# Shaping a nanobody against the helical face of TnpV

The surface of the bacterial TnpV protein covered by this nanobody is almost entirely helical. It mixes hydrophobic isoleucine and leucine side chains with charged and polar ones, and all three of the binder's complementarity-determining regions (CDRs) reached it.

Target sequence: MKLTYTNVNGYLIPNLTYKSGEQMEQLGKYGFLRRDYLKNHRNSTYQVMLLQDTIGKHLLEVDKAAREREEVILKQLEEKEPLPDKEKDQMAWVRAANQHRAITEEIILKELICV

Starting nanobody: EVQLLESGGGLVQPGGSLRLSCAASGRILIIIRMAWFRQAPGKERELVSEIRRNGGINYADSVKGRFTISRDNSKNTLYLQMNSLKPEDTAVYYCNAVGYAGGSLSDYWGQGTLVTVSS

The predicted pose of the binder on its target:
């Protein structure tokens, strides 16, 4: 096995295979959060996935599922709690939008990432 | 399955007090809003009070200063303290929650608890 590393956004990522390296380069924030969770709290599972070359696929699937869920939850939140008129009170809009995003991220972390 | 169960309703004289409780059961990941609604005979259901996850509280004008909503997050329980009750407060009171469970954000409703204010 040839162990090489790629720098991705300031982090060294092992190049166990070409396919896994490409998949990890496509990750967004939720993919990296999932990797960090596995590495810190499910380390045996993480190491097995590295050796089996399944980590890239797993992280990409979780990242995609998380981003799709984020879009759905944000839409549902806006339907249940309409945002205030941005032109009448921009700061109230920003506070409400940030609250919706924070709620959405908490749901995704609990349901998809830290499991 | 998510269920809301109200309790604390009953018959009370004008000027009296009641405390309603609403217990949420089932696996709810996050509750973003809880509320009390009421429906008097022959009238449409109306919002009485609500409390949001950020702590924001609203009251209908007709109950402001007399009713107090609160929530115990550790027990997923909603309360409504009703003071200085009037005959016009007579209604079935419903608990409502907007929450995330089973992969979706949904409204949940209780079966209601009857409050009668009568001499």
């Amino acid at each position: 096995m040839k162990l090489t590393y790629t720098n991705v956004n300031g982090y060294l990522i092992p190049n166990l295979t070409y396919k896994s390296g490409e998949q990890m380069e496509q990750l967004g924030k939720y993919g990296f959060l999932r990797r960090d969770y596995l590495k810190n709290h499910r380390n045996s599972t993480y190491q097995v996935m590295l050796l089996q070359d399944t980590i890239g696929k797993h992280l990409l699937e979780v990242d995609k599922a998380a981003r799709e869920r984020e879009e759905v939850i944000l839409k549902q939140l806006e339907e249940k709690e309409p945002l205030p008129d941005k032109e009448k009170d921009q700061m109230a809009w920003v506070r409400a939008a940030n609250q919706h995003r924070a709620i959405t991220e908490e749901i995704i972390l609990k349901e998809l990432i830290c499991v | 399955e998510v269920q809301l169960l109200e309790s604390g309703g009953g018959l009370v004289q004008p000027g009296g007090s009641l405390r309603l409780s609403c217990a949420a059961s089932g696996r709810i990941l996050i509750i973003i809003r809880m509320a009390w609604f009421r429906q008097a005979p022959g009238k449409e259901r109306e919002l009485v009070s609500e409390i949001r996850r950020n702590g924001g509280i609203n009251y209908a004008d007709s109950v402001k200063g007399r009713f107090t909503i609160s929530r115990d997050n550790s027990k997923n329980t909603l309360y409504l303290q009703m003071n200085s009750l009037k005959p016009e407060d007579t209604a079935v009171y419903y608990c409502n929650a907007v929450g995330y469970a089973g992969g979706s954000l949904s409204d949940y409703w209780g079966q209601g608890t009857l409050v009668t204010v009568s001499s």

Residues are numbered sequentially along each chain, without an antibody numbering scheme. All structures and binding changes described here were computed, and none was measured.

In the starting model, the binder's CDR1 laid Leu29 and Ile30 against target Ile107, and Ile32 against target Ile103. CDR2 formed salt bridges from Arg52 to target Glu81 and from Arg53 to target Glu106. In CDR3, Tyr100 reached between target Arg69 and Glu111, Leu105 lay against target Gln76 and Leu77, and Asp107 paired with target Lys80. Each mutant was made from, and compared with, the best design up to that point, called the working design.

## The three CDRs against the helices

The first mutant combined L29Y, I30R and N54S, and predicted affinity decreased sharply. Binder Leu29 and Ile30 had covered target Ile107, while Asn54 only grazed target Gln99. The mutant could not be placed reliably, so its contacts are unknown. Bulk and charge may have suited the hydrophobic patch poorly, but no single swap could be blamed.

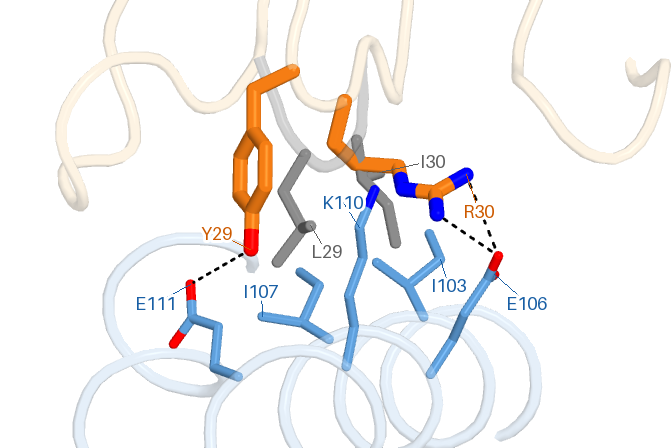
I30R and L29Y near target Glu106, Ile107, Lys110 and Glu111, with old side chains in gray, new ones in orange and target residues in blue. Here and below, any dashes link polar atoms that lie close in one sampled model; a bond that most other predictions lack is treated as absent in the text.

Together, Y100W, L105D and D107Y were expected to hurt badly. Again no dependable pose emerged. Tryptophan lacks the hydroxyl of binder Tyr100, which had hydrogen-bonded to target Arg69 and Glu111. Aspartate replaced a hydrophobic neighbour of target Leu77, and tyrosine could not keep the salt bridge to target Lys80. Any of these changes might have contributed.

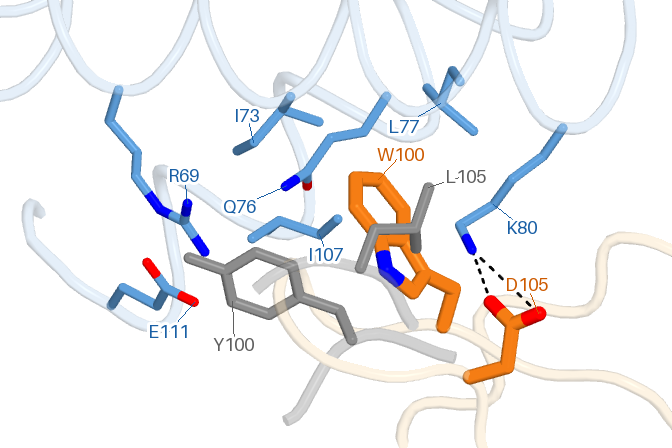
Y100W and L105D near target Arg69, Gln76, Leu77 and Glu111.

With I30L, R53Y and L105V, predicted affinity increased. Binder Leu30 kept its predecessor's contacts with target Glu106 and Ile107. Tyr53 traded the salt bridge to Glu106 for a hydrogen bond and rested against target Gln99 and Ile103. Val105 retained the backbone hydrogen bond to target Gln76 and also touched Lys80.

Elsewhere, binder Arg33 gained a salt bridge to target Glu81, while contacts lapsed between binder Leu29 and target Ile107, Val98 and Lys80, and Ser104 and Gln76. The gain could not be assigned to one swap, and all three entered the working design.

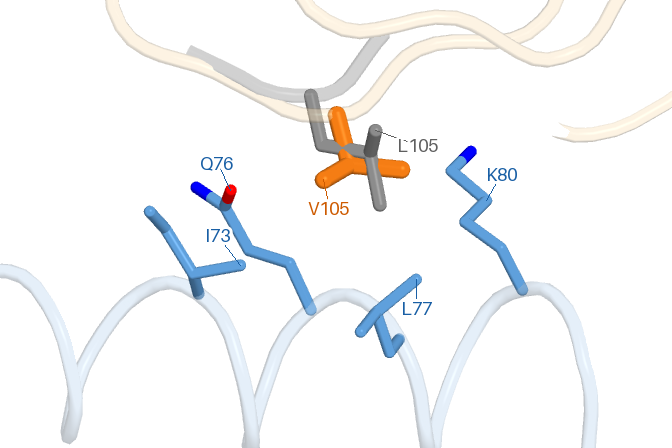
L105V beside target Ile73, Gln76, Leu77 and Lys80.

A steep decrease in predicted affinity followed L29E, I32T and D107S. Binder Glu29 brought a negative charge close to target Glu111, where leucine had made nonpolar contact. Thr32 still touched target Leu77 and Ile103 and added a hydrogen bond to Glu81, but binder Arg33 lost its salt bridge to that glutamate. Position 107 only brushed target Lys80 with either side chain. Repulsion and the lost ion pair were plausible causes.

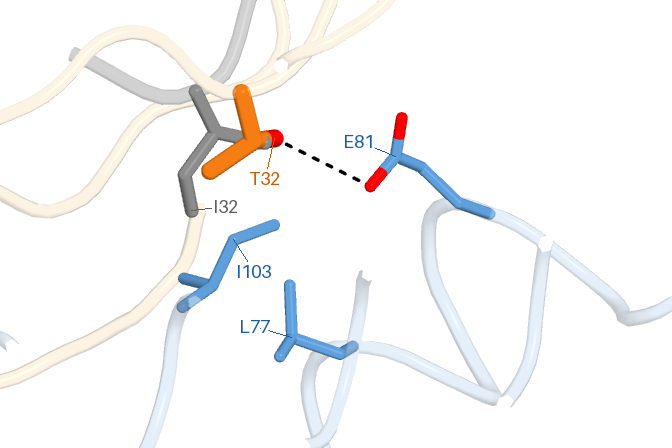
I32T among target Leu77, Glu81 and Ile103.

## Around target Gln99 and Gln76

On its own, N54S left predicted affinity essentially unchanged. Serine hydrogen-bonded to target Gln99, which asparagine had only skimmed. Such a bond may merely replace one made to water, and the working design kept Asn54.

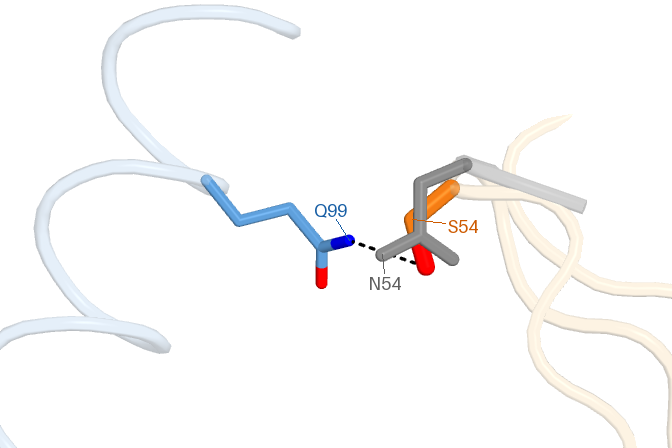
N54S next to target Gln99.

The swap V105I was expected neither to help nor to hurt. Isoleucine preserved the backbone bond to target Gln76 and the contacts with Gln76 and Leu77, although the contact with Lys80 and binder Arg33's bridge to Glu81 disappeared. Losing that bridge therefore need not be costly. Val105 stayed.

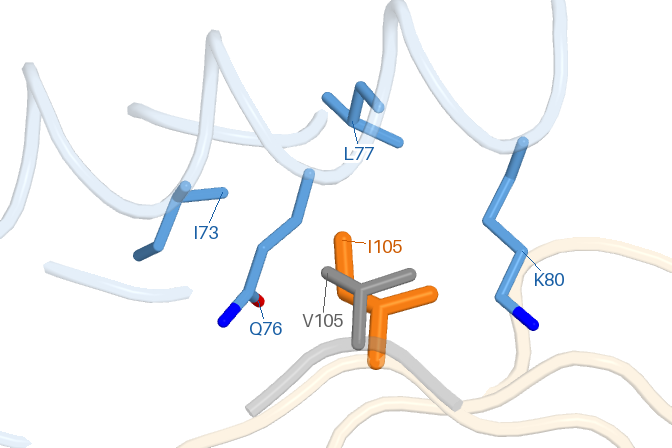
V105I beside target Gln76, Leu77 and Lys80.

Predicted affinity decreased greatly when V98F, Y100A and V105L were combined. Binder Phe98 lay more firmly against target Lys80, and Leu105 reached target Ile73 instead of Lys80. Ala100, however, retained only the contact with target Ile107, giving up tyrosine's hydrogen bonds and its cover of Ile73. Binder Arg33 also lost its bridge to Glu81 and sat near the like-charged Lys80. The missing ring was a likely contributor, though this mutant did not isolate it.

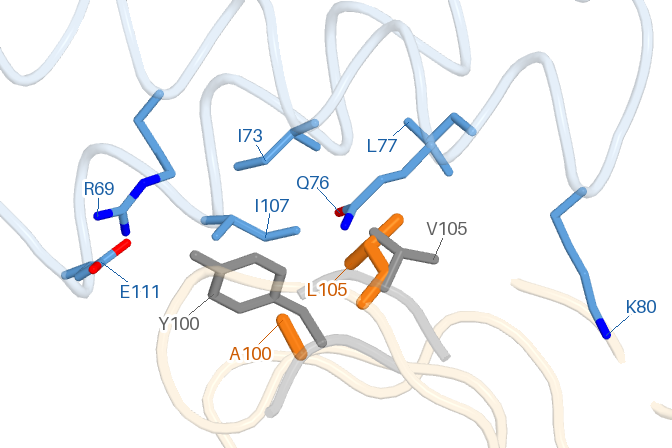
V105L and Y100A near target Arg69, Ile73, Leu77, Ile107 and Glu111.

The set L30S, Y53H and S104L was expected to hurt. Binder Ser30 hydrogen-bonded to target Glu106 and still touched Ile107, His53 hydrogen-bonded to target Gln99 and Glu106, and Leu104 remained at the fringe of target Gln76. The added polar bonds perhaps failed to repay the loss of leucine's nonpolar surface over Ile107.

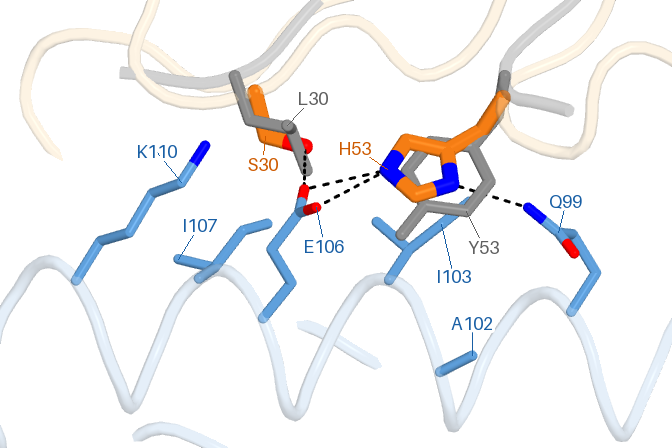
Y53H and L30S near target Gln99, Ile103, Glu106 and Ile107.

## CDR1 and CDR3 around target Ile107

The single swap G99L increased predicted affinity. Neither glycine nor leucine at this binder position touched the target consistently, so direct contacts did not explain the result. Elsewhere, binder Leu29 regained target Ile107 and Arg33 settled against target Glu81. Replacing a flexible glycine may have steadied CDR3 just before Tyr100. Leu99 joined the working design.

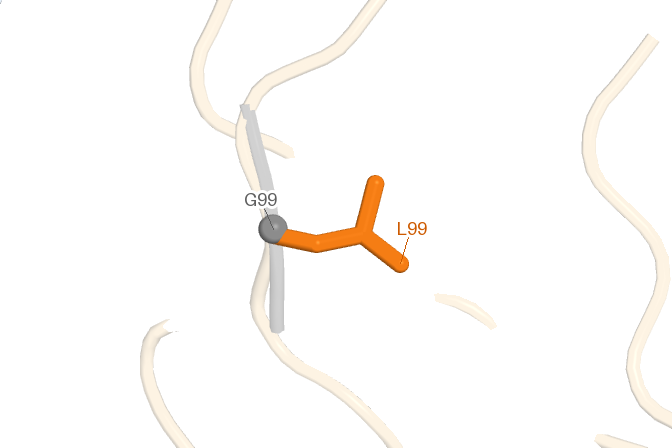
G99L, with no target residue near enough to be drawn.

L30F, Y53H and Y100S together were expected to hurt severely. Binder Phe30 spread onto target Ile103 and Lys110, but His53 kept only its contact with Ile103. Ser100 touched target Ile107 alone, without the bonds to Arg69 and Glu111. Binder Leu29 also left Ile107. The broader reach of phenylalanine apparently could not offset the accompanying losses.

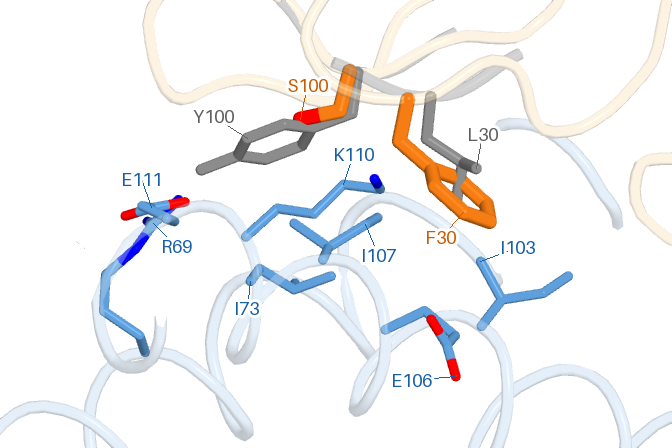
L30F and Y100S near target Arg69, Ile73, Ile103, Ile107 and Glu111.

When Y100H was made alone, predicted affinity decreased. Histidine kept the hydrogen bond to target Arg69 and the contact with Ile107, but no longer engaged Ile73 or Glu111. A smaller polar ring seemed able to do only part of tyrosine's job.

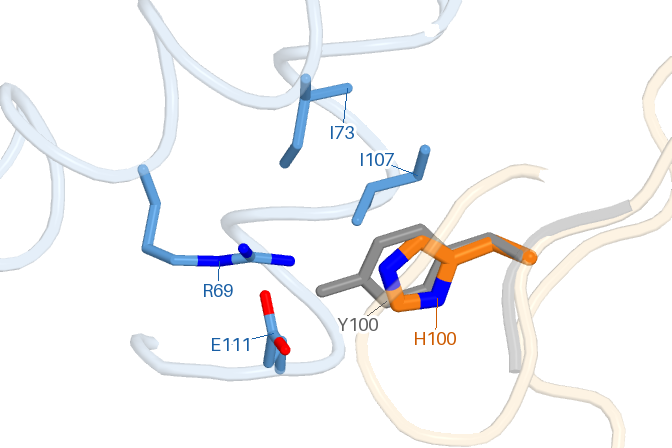
Y100H among target Arg69, Ile73, Ile107 and Glu111.

The next mutant, L29W, was expected to hurt. Tryptophan still lay against target Lys110 and Glu111 but lost leucine's contact with Ile107. The large, rigid ring probably fitted this part of the helix less closely, despite offering more hydrophobic surface.

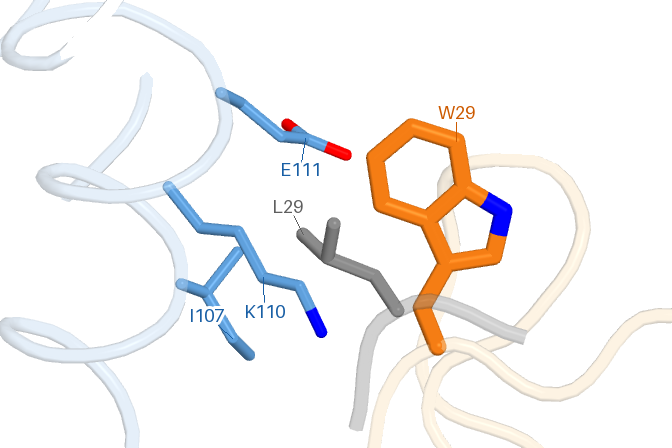
L29W beside target Ile107, Lys110 and Glu111.

## CDR2 and the neighbouring loops

Predicted affinity held about level with I32V, Y53R and G103N. Binder Val32 maintained the contacts with target Leu77 and Ile103. Arg53 restored the salt bridge to target Glu106, but gave up tyrosine's nonpolar contacts and approached the positive Lys110. Asn103 stayed peripheral, just reaching target Arg69 and Glu111. Gains and losses may have cancelled, and none of the swaps was kept.

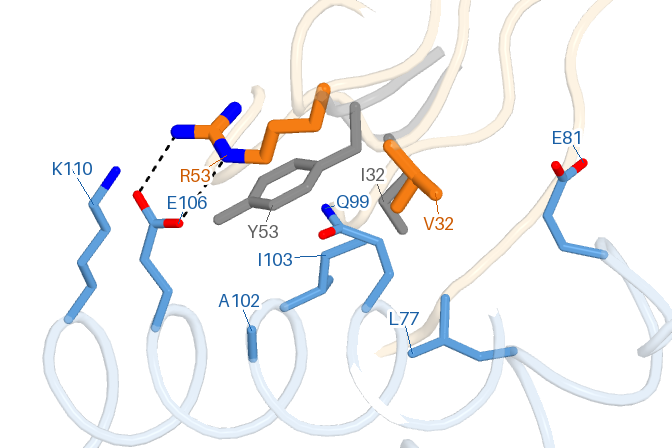
Y53R and I32V near target Leu77, Ile103, Glu106 and Lys110.

Y53S likewise made little difference to predicted affinity. Serine lost the contacts with target Gln99 and Glu106 and only skimmed Ile103, while binder Arg52 formed a salt bridge to target Glu81. Either that bridge compensated, or Tyr53 contributed less than its contacts suggested. The working design retained tyrosine.

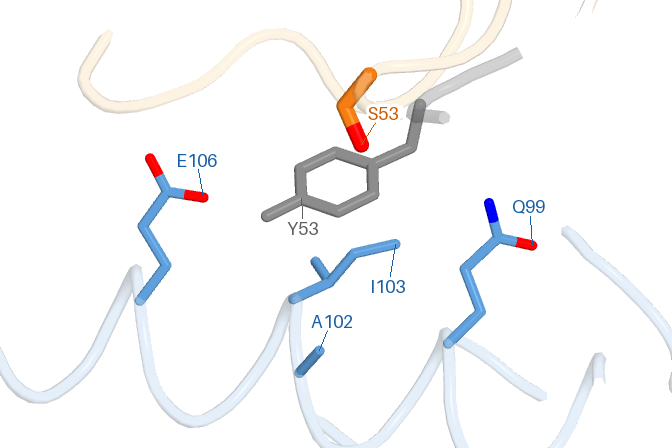
Y53S near target Gln99, Ile103 and Glu106.

The combination I32E, R52A and S104N brought a large decrease in predicted affinity, and no trustworthy pose was found. Binder Arg52 had no stable target contact in the working design and Ser104 was marginal, whereas Ile32 lay against target Leu77 and Ile103. Placing a carboxylate on that hydrophobic patch, near target Glu81, was the most plausible cause, though it was not tested separately.

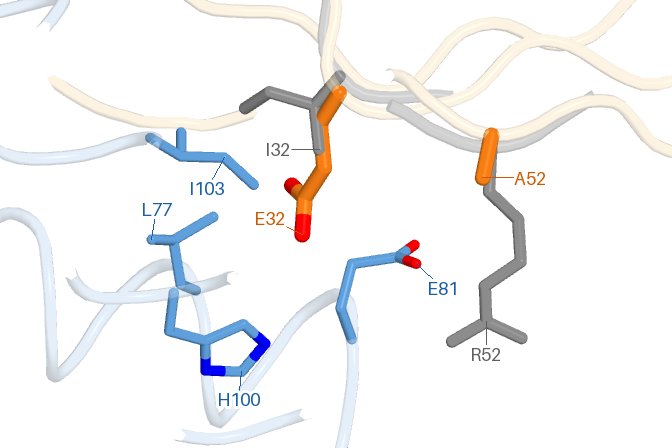
I32E and R52A, laid onto the earlier design's pose, near target Leu77, Glu81, His100 and Ile103.

By itself, Y100G was expected to hurt greatly. Glycine hardly reached target Ile107 and lost the contacts with Arg69, Ile73 and Glu111. Binder Leu29 and Val105 also lost side-chain packing, which new contacts from Arg52 and Asp107 did not appear to repay. Removing the side chain probably both emptied the site and loosened the loop.

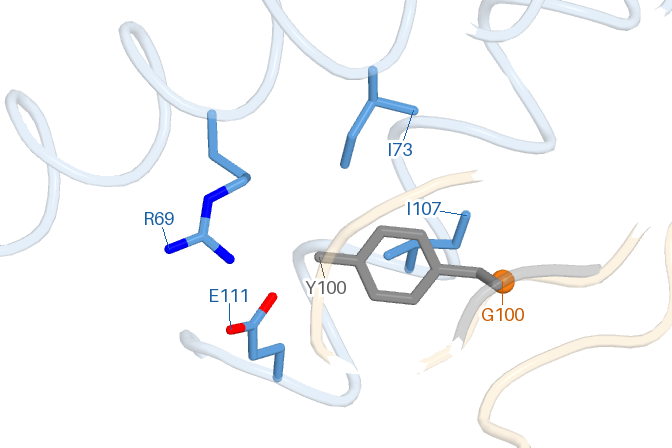
Y100G among target Arg69, Ile73, Ile107 and Glu111.

## The assembled interface

The best design carried I30L, R53Y, G99L and L105V. Its interface was modelled with confidence, and its predicted affinity was far higher than that of the starting nanobody.

Final nanobody: EVQLLESGGGLVQPGGSLRLSCAASGRILLIIRMAWFRQAPGKERELVSEIRYNGGINYADSVKGRFTISRDNSKNTLYLQMNSLKPEDTAVYYCNAVLYAGGSVSDYWGQGTLVTVSS

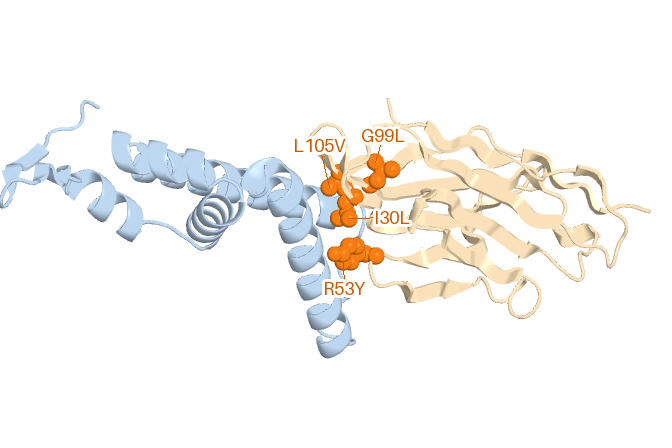
The final complex, with the target in pale blue, the binder in pale orange and the side chains that differ from the start as orange spheres.

The predictions most clearly favor tyrosine at binder position 100, covering target Ile73 and Ile107 while hydrogen-bonding to Arg69 and Glu111. Around it they favor medium-sized aliphatic side chains: leucine at 29 and 30 over target Ile107, isoleucine or valine at 32 against target Leu77 and Ile103, and valine or isoleucine at 105, whose backbone bonds to target Gln76. Leucine is preferred to glycine at binder position 99, apparently for an indirect reason.

Binder positions 53 and 54 appear tolerant. Salt bridges from binder Arg33 to target Glu81 and from binder Asp107 to target Lys80 complete the modelled interface, although both came and went among the mutants. The predictions argue against shrinking Tyr100 or enlarging Leu29 to tryptophan. Less directly, because those swaps came in groups, they also argue against charges at binder positions 29, 30, 32 and 105 and against trading hydrophobic cover for extra hydrogen bonds.